Redesigning a minibinder against a bacterial GxxExxY protein

Target, a bacterial GxxExxY protein: MTELIYKDLSYKITGLIFEIDNIIGHGQSEKVYGDMFEKLLQREKITYKREVYFPIKVEGQLIKKCFFDFLINDKIIIELKANDINYKQVCSQLFKYLKTSNKKLGLIYRFTKGGVRTKRIPLFD

Starting minibinder: DDLEKALKALRKKGFNFTVESEEEEEYDYGGRYKQSNARLKLKPGVYLNVIVIRERGDVYVELPKSYSSDDEDDQ

This is the structural model for those sequences.
């Protein structure tokens, strides 16, 4: 009988994402969604970092530099997507980052013609 | 399925809606689980969003606040 990891915080974040969608809908750039999300995080006084650096290394060697859109309260990694390009690869990369950073939750939000699609990627013990 | 059960429960409670869109995704990143997203139209410009999560055998339902958007043709 367990609760979703960071249930209350993640639910609040999801509410902010739907607020963005209500205002501007789908079809905007990822920068526009990020800018609006940042303003809403500030309005709610939620601590965050934006464009969080995530290096991909193999045996200590840097293979790729990656950035995730947001880190919320030092707990939840957020990625905002305006389309489905590389969606499955983003999911896999986020899971790998959780394992190497010891973070417990990633949330991916897609702004689509059919509404917001959410995805939780938890790291279980 | 978990989404269908949630929608039936909403209708039983008196919600009238059409399903405007839905997506279901099954995956095993970080565990075996399934998540569904649906956007329900209650009336023009008024929606109820349904998120159903099955995680480690448990089912969770989230209903983010209804909001008004009647400009889908502009998006």
């Amino acid at each position: 009988m367990t609760e979703l990891i960071y249930k209350d915080l993640s639910y609040k974040i999801t509410g902010l994402i739907f607020e963005i969608d209500n205002i501007i809908g789908h079809g905007q750039s990822e920068k526009v969604y990020g800018d609006m999300f940042e303003k809403l995080l500030q309005r709610e006084k939620i601590t965050y970092k934006r464009e969080v650096y995530f290096p991909i290394k193999v045996e200590g060697q840097l293979i790729k530099k990656c950035f995730f859109d947001f880190l919320i309260n030092d707990k939840i990694i957020i990625e905002l997507k305006a389309n489905d390009i590389n969606y499955k690869q983003v999911c896999s990369q986020l899971f790998k980052y959780l394992k190497t950073s010891n973070k417990k939750l990633g949330l991916i939000y897609r702004f689509t013609k059919g509404g917001v699609r959410t995805k939780r990627i938890p790291l279980f013990d | 399925d978990d989404l269908e059960k949630a929608l039936k429960a909403l209708r039983k409670k008196g919600f009238n809606f059409t399903v405007e869109s839905e997506e279901e995704e099954e995956y095993d990143y970080g565990g075996r689980y399934k998540q569904s997203n649906a956007r329900l139209k209650l009336k023009p410009g008024v929606y109820l969003n349904v998120i159903v999560i099955r995680e480690r055998g448990d089912v969770y339902v989230e209903l983010p606040k209804s909001y008004s958007s009647d400009d889908e043709d502009d998006q």

All structures and binding outcomes here were predicted by computation, and none was measured.

1. The first mutant combined E23Y, Y27I and S68F. Binder E23 had formed salt bridges with target R110 and R117, binder Y27 had touched target K119 and the R120 backbone, and S68 had no steady partner. It ranked far worse than the start and was dropped. No reliable complex was predicted, plausibly because the arginines lost their acidic partner, though the edits were not separated.

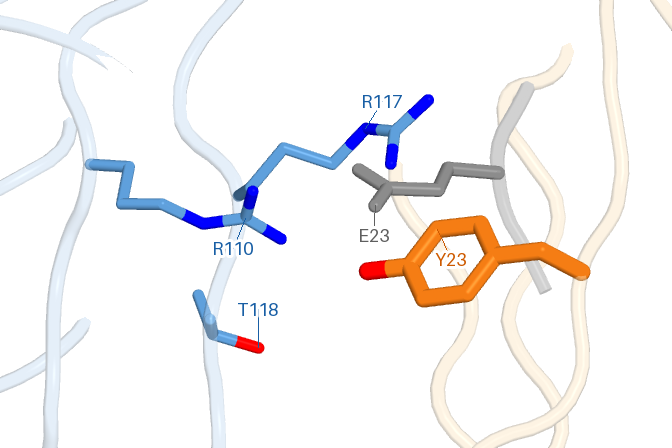
E23Y beside target R110, R117 and T118, with the old side chain gray, the new one orange and target residues blue. Throughout, dashed lines are the polar contacts of just the one model drawn; the text counts only contacts that most of the models share.

2. Next came S21E and P64F. The serine had hydrogen-bonded to target R117 and the G114 backbone, while the proline had rested on target F18. This mutant ranked better and became the best design so far. Binder E21 formed a salt bridge with target R117, and F64 spread over Y11, T14, G15 and F18 on a target helix. Either charge pairing or wider nonpolar coverage could explain the gain; a helix glycine such as G15 leaves room for a ring to lie close.

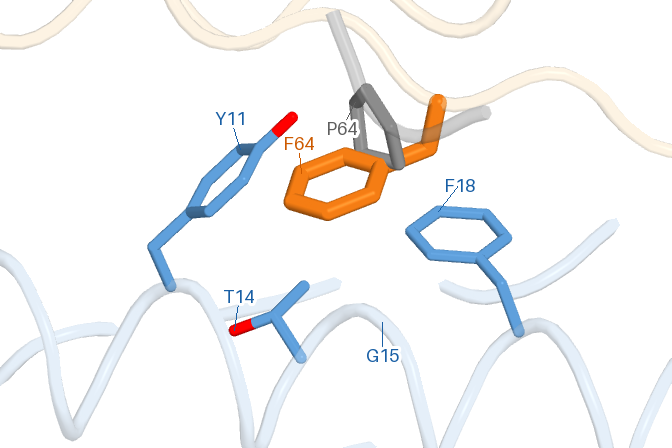
P64F with target Y11, T14, G15 and F18.

3. Y60H and E62Q altered the binder's fourth strand, where the tyrosine had touched target L4 and hydrogen-bonded to the T2 backbone, and the glutamate had leaned on target Y11. The ranking hardly moved, and neither edit was kept. Both replacements preserved those contacts, H60 added target E3, and binder D58 reached target M1 and T2. Extra contacts did not guarantee a gain.

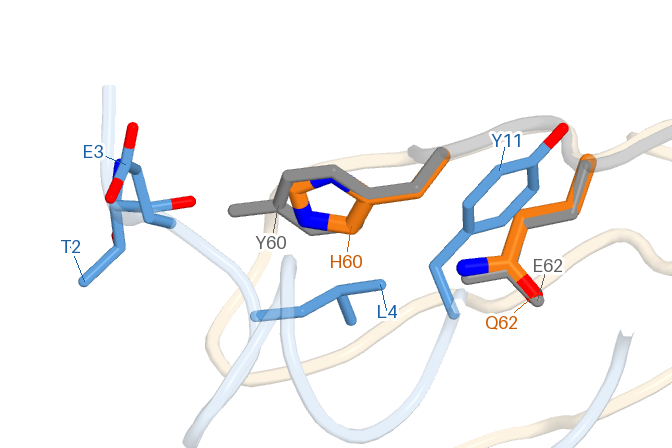
Y60H and E62Q with target T2, E3, L4 and Y11.

4. E25Y and N49M replaced a glutamate that had hydrogen-bonded to target Y87 and paired with K119, and an asparagine lying against target F18. The mutant ranked far worse and was discarded. It had no dependable placement on the target. Losing an acid beside a basic patch was a likely cause, although the methionine may have contributed.

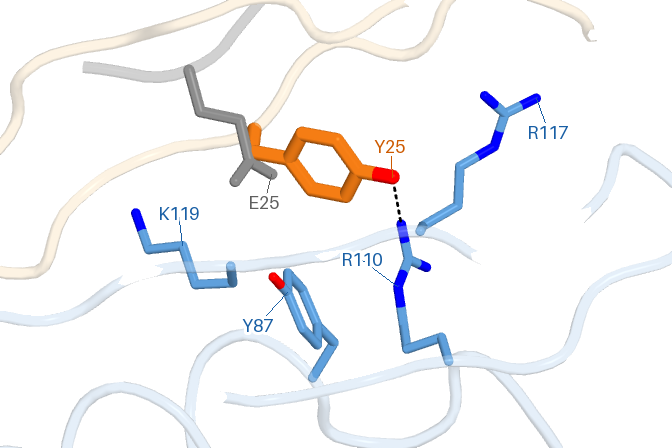
E25Y with target Y87, R110, R117 and K119.

5. D1N, Y33F and Y60H came together. Binder D1 had made no steady contact, Y33 had lain on target R120 and P122, and binder Y60 had met target T2 and L4. The combination ranked better, and all three edits were carried forward. Binder F33 added target F124, while H60 and D58 made the contacts seen in mutant 3. Since those had brought no gain there, the more hydrophobic ring at position 33 was a plausible, unproven contributor.

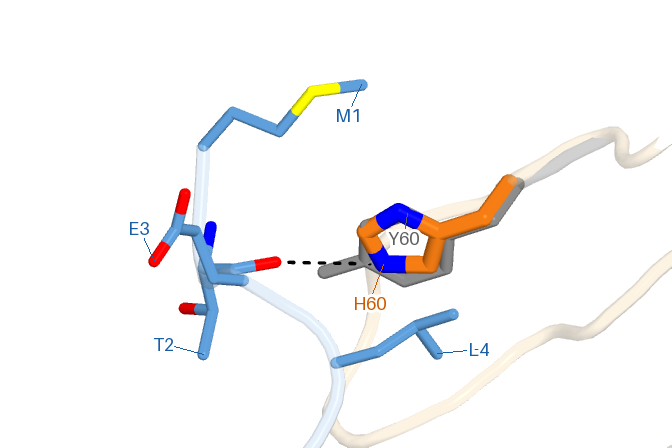
Y60H with target M1, T2, E3 and L4.

6. D58Y and F64V changed an aspartate that had touched target M1 and hydrogen-bonded to T2, and the ring covering the target helix. Ranking worse than the best design so far, this mutant was set aside. Binder Y58 still touched target M1 and T2 but lost the hydrogen bonds, and the valine reached only target F18. Either loss could have weakened predicted binding.

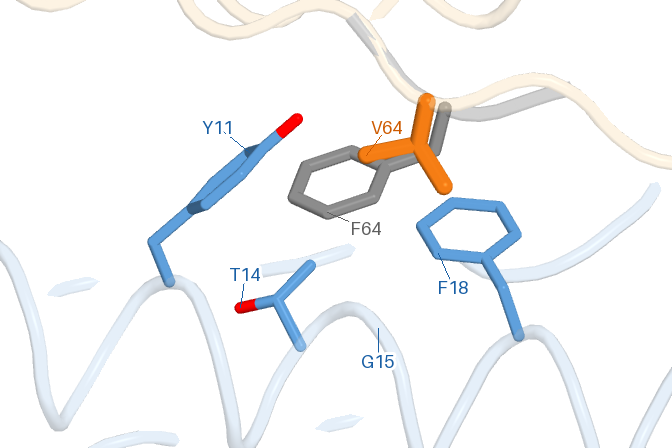
F64V with target Y11, T14, G15 and F18.

7. K65N and S66A edited a lysine that had grazed target N22 and a serine that had brushed target F18 and N22. The result was essentially a tie, so neither was adopted. The alanine settled against target F18, while the asparagine made only glancing contact. These positions seemed too peripheral to matter much.

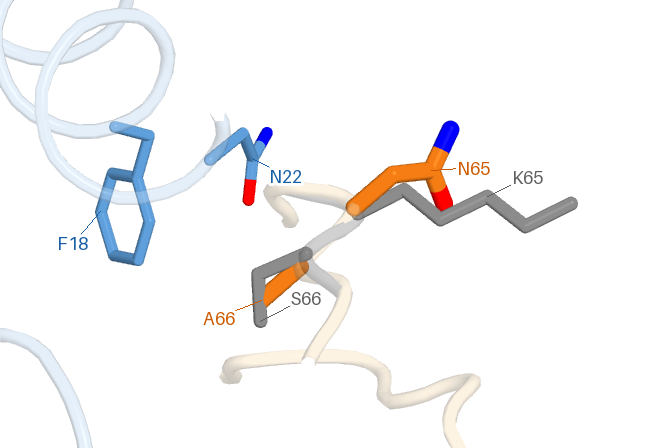
S66A and K65N with target F18 and N22.

8. D28E and N49Q each lengthened a side chain by one carbon. Binder D28 had lacked a steady partner, and N49 had rested on target F18. The mutant ranked about level and was not retained. The glutamate reached target K119 in a salt bridge, and the glutamine kept target F18 while hydrogen-bonding to the V116 backbone. Such polar bonds may only have repaid the cost of displacing water and ordering longer side chains.

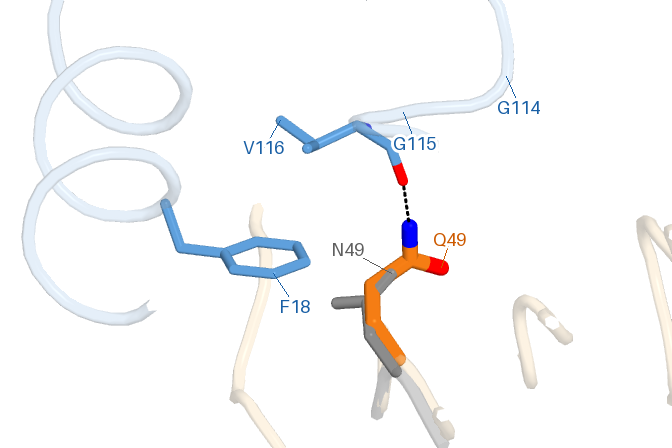
N49Q with target F18, G114, G115 and V116.

9. E23F, I51V and H60M replaced the acid bridging target R110 and R117, an isoleucine against target T118, and the histidine beside target T2, E3 and L4. This set ranked far worse and was rejected. No trustworthy binding arrangement emerged. As in mutant 1, an aromatic ring had displaced binder E23, suggesting that its charge mattered, though other edits accompanied it both times.

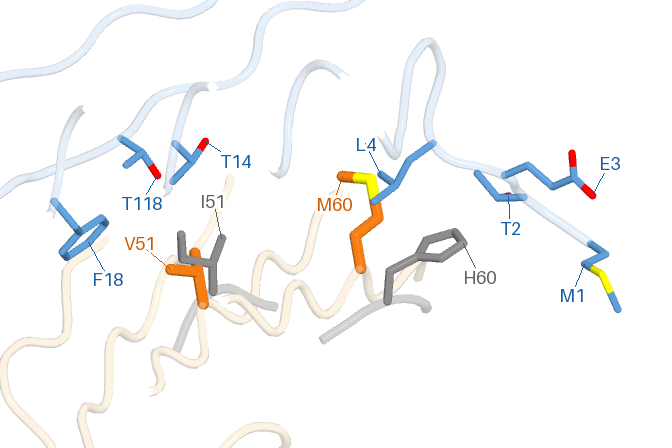
H60M and I51V with target M1, T2, E3, L4, T14, F18 and T118.

10. Y27V, I51Q and L63R changed residues that had contacted target I121, T118 and, faintly, Y11, respectively. The mutant ranked far worse, leaving the best design so far in place. Its position on the target was too uncertain to read contacts from. Putting polar or charged groups at hydrophobic strand positions may have disturbed the interface or the binder's own fold.

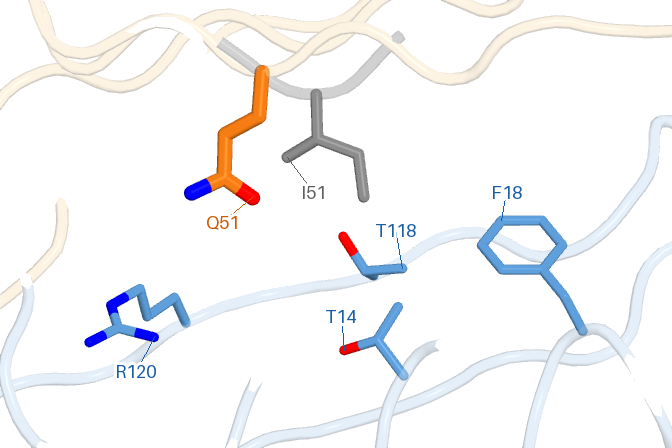
I51Q, laid onto the earlier design's pose, with target T14, F18, T118 and R120.

11. N37Y and D58V removed an asparagine hydrogen-bonded to the target T118 backbone and the aspartate beside target M1 and T2. With the ranking about unchanged, both edits were left behind. The tyrosine lay against target R117 and hydrogen-bonded to it, whereas the valine merely touched target T2. A gain may have offset a loss, or neither position mattered greatly.

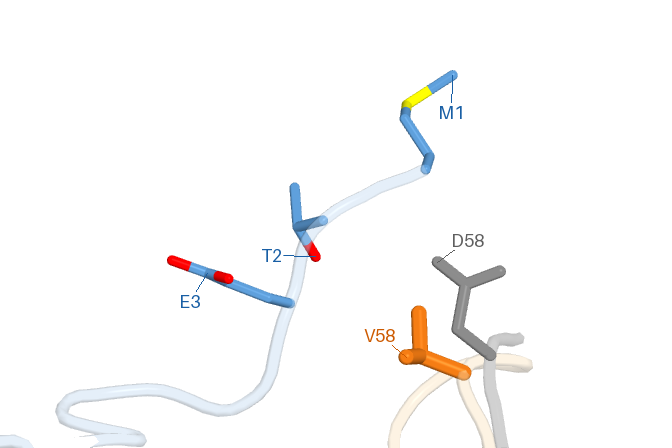
D58V with target M1, T2 and E3.

12. Y27I and R56Q fell in binder loops. The tyrosine had touched target I121; the arginine had touched target T2 and F124 and hydrogen-bonded to the E3 backbone. This mutant ranked much the same and was not kept. The isoleucine had no lasting contact and the glutamine retained only target F124, so the lost interactions appeared dispensable, perhaps helped by binder Y29 reaching target F124.

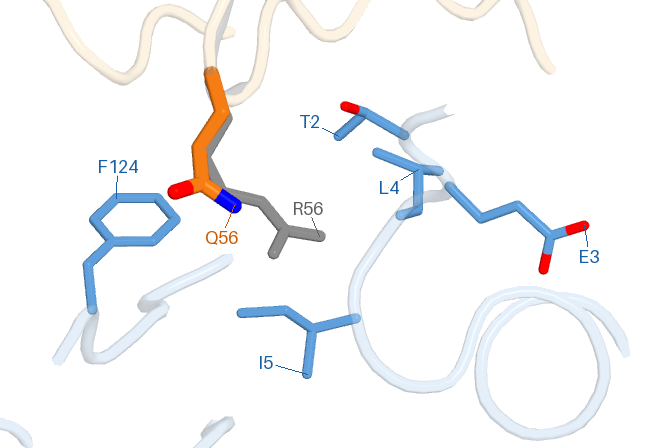
R56Q with target T2, E3, L4, I5 and F124.

13. E21L and R32K exchanged the glutamate that had touched target G114 and paired with R117, and an arginine resting on target F124. Little changed in the ranking, and the best design so far stood. The leucine lay against target R117, while the lysine only skimmed target F124. That salt bridge therefore seemed optional, which pointed toward P64F as the main contributor in mutant 2.

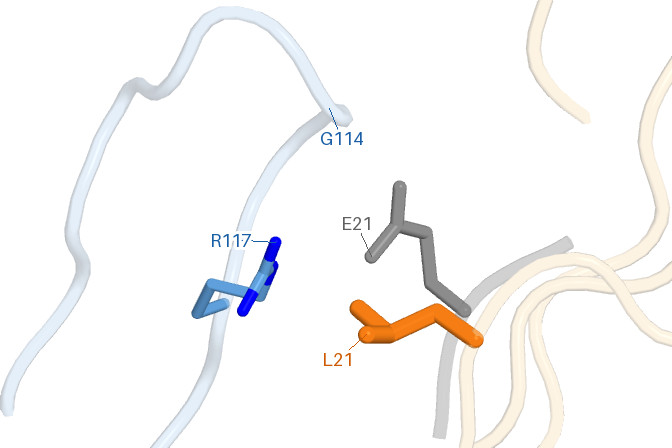
E21L with target G114 and R117.

14. R39H was paired with D58V. The arginine had lain against target G114 and hydrogen-bonded to its backbone, and the aspartate had engaged target M1 and T2. The pair ranked far worse and was dropped. No convincing complex was modelled. Because D58V had been tolerated in mutant 11, suspicion fell on R39H, whose shorter side chain might not reach the target loop.

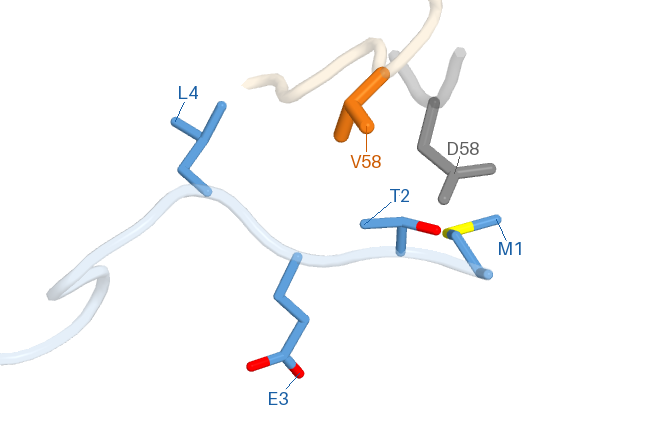
D58V with target M1, T2, E3 and L4.

15. E4D and N37S shortened a binder helix residue without steady target contact and the asparagine bonded to the target T118 backbone. This mutant ranked better and took over as the best design so far. Neither new residue held a steady contact, but binder Y29 gained target F124 and a hydrogen bond to the P122 backbone, and the binder's L63 backbone bonded to target Y11. A subtle repositioning was possible; contacts at the edited sites did not explain the gain.

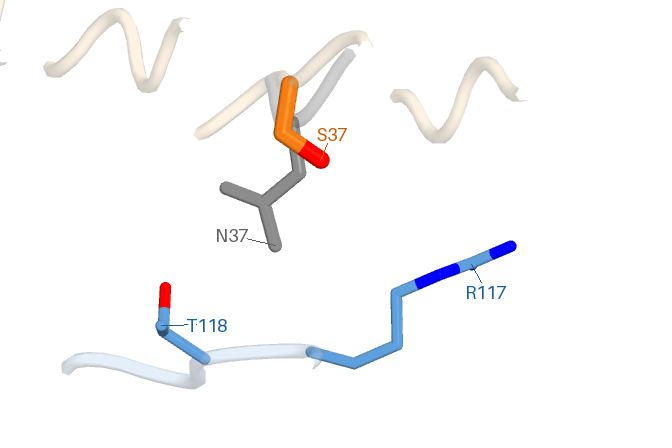
N37S with target R117 and T118.

16. F33L, R39L and F64N replaced the ring on target R120, P122 and F124, the arginine at target G114, and the ring across the target helix. The mutant ranked far worse and was discarded. It could not be placed reliably, probably because several separate footholds were disturbed at once.

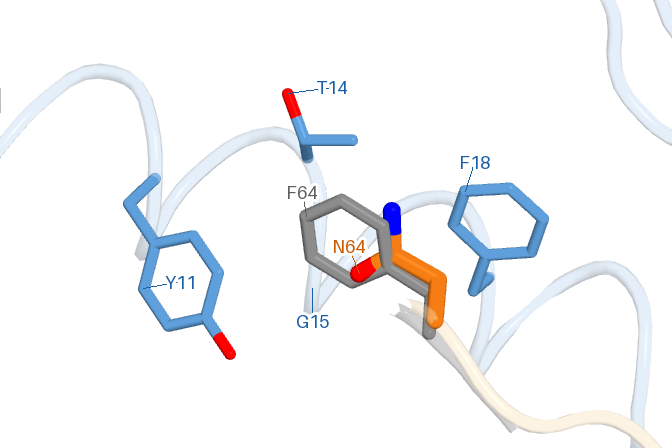
F64N, laid onto the earlier design's pose, with target Y11, T14, G15 and F18.

Mutant 15 was the best overall. Carrying D1N, E4D, S21E, Y33F, N37S, Y60H and P64F, it ranked far better than the start and had a confidently predicted interface.

Final sequence: NDLDKALKALRKKGFNFTVEEEEEEEYDYGGRFKQSSARLKLKPGVYLNVIVIRERGDVHVELFKSYSSDDEDDQ

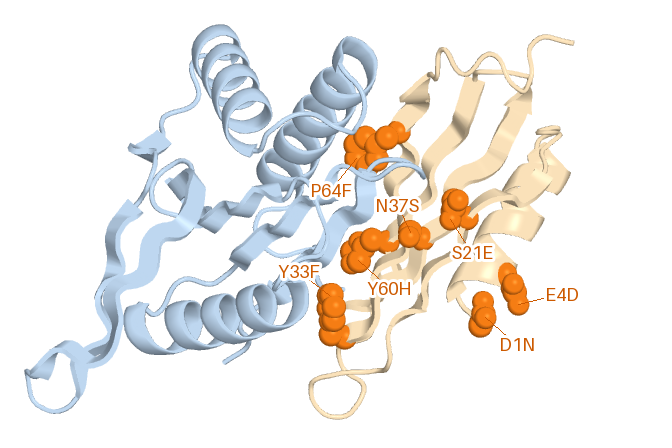
The whole final complex, with the target pale blue, the binder pale orange and side chains that differ from the start as orange spheres.

The predictions favored a binder with aromatic side chains on two target patches: F64 across the target helix at Y11, T14, G15 and F18, and binder F33, joined by Y29, around target P122 and F124. They also favored acids at binder positions 23 and 25, facing target R110, R117 and K119, an arginine at 39 reaching the target G114 backbone, and isoleucine at 51 against target T118. Binder Q35 hydrogen-bonded to the target strand at T118 and R120, but was never varied.

Binder positions 21, 37, 56, 65 and 66 appeared more forgiving, and extra polar contacts did not reliably improve predicted binding. The changes to avoid were aromatic replacements for the acids at 23 and 25, smaller side chains at 39 or 64, and valine or glutamine at 51. Because every mutant combined edits, each of these preferences remained an inference.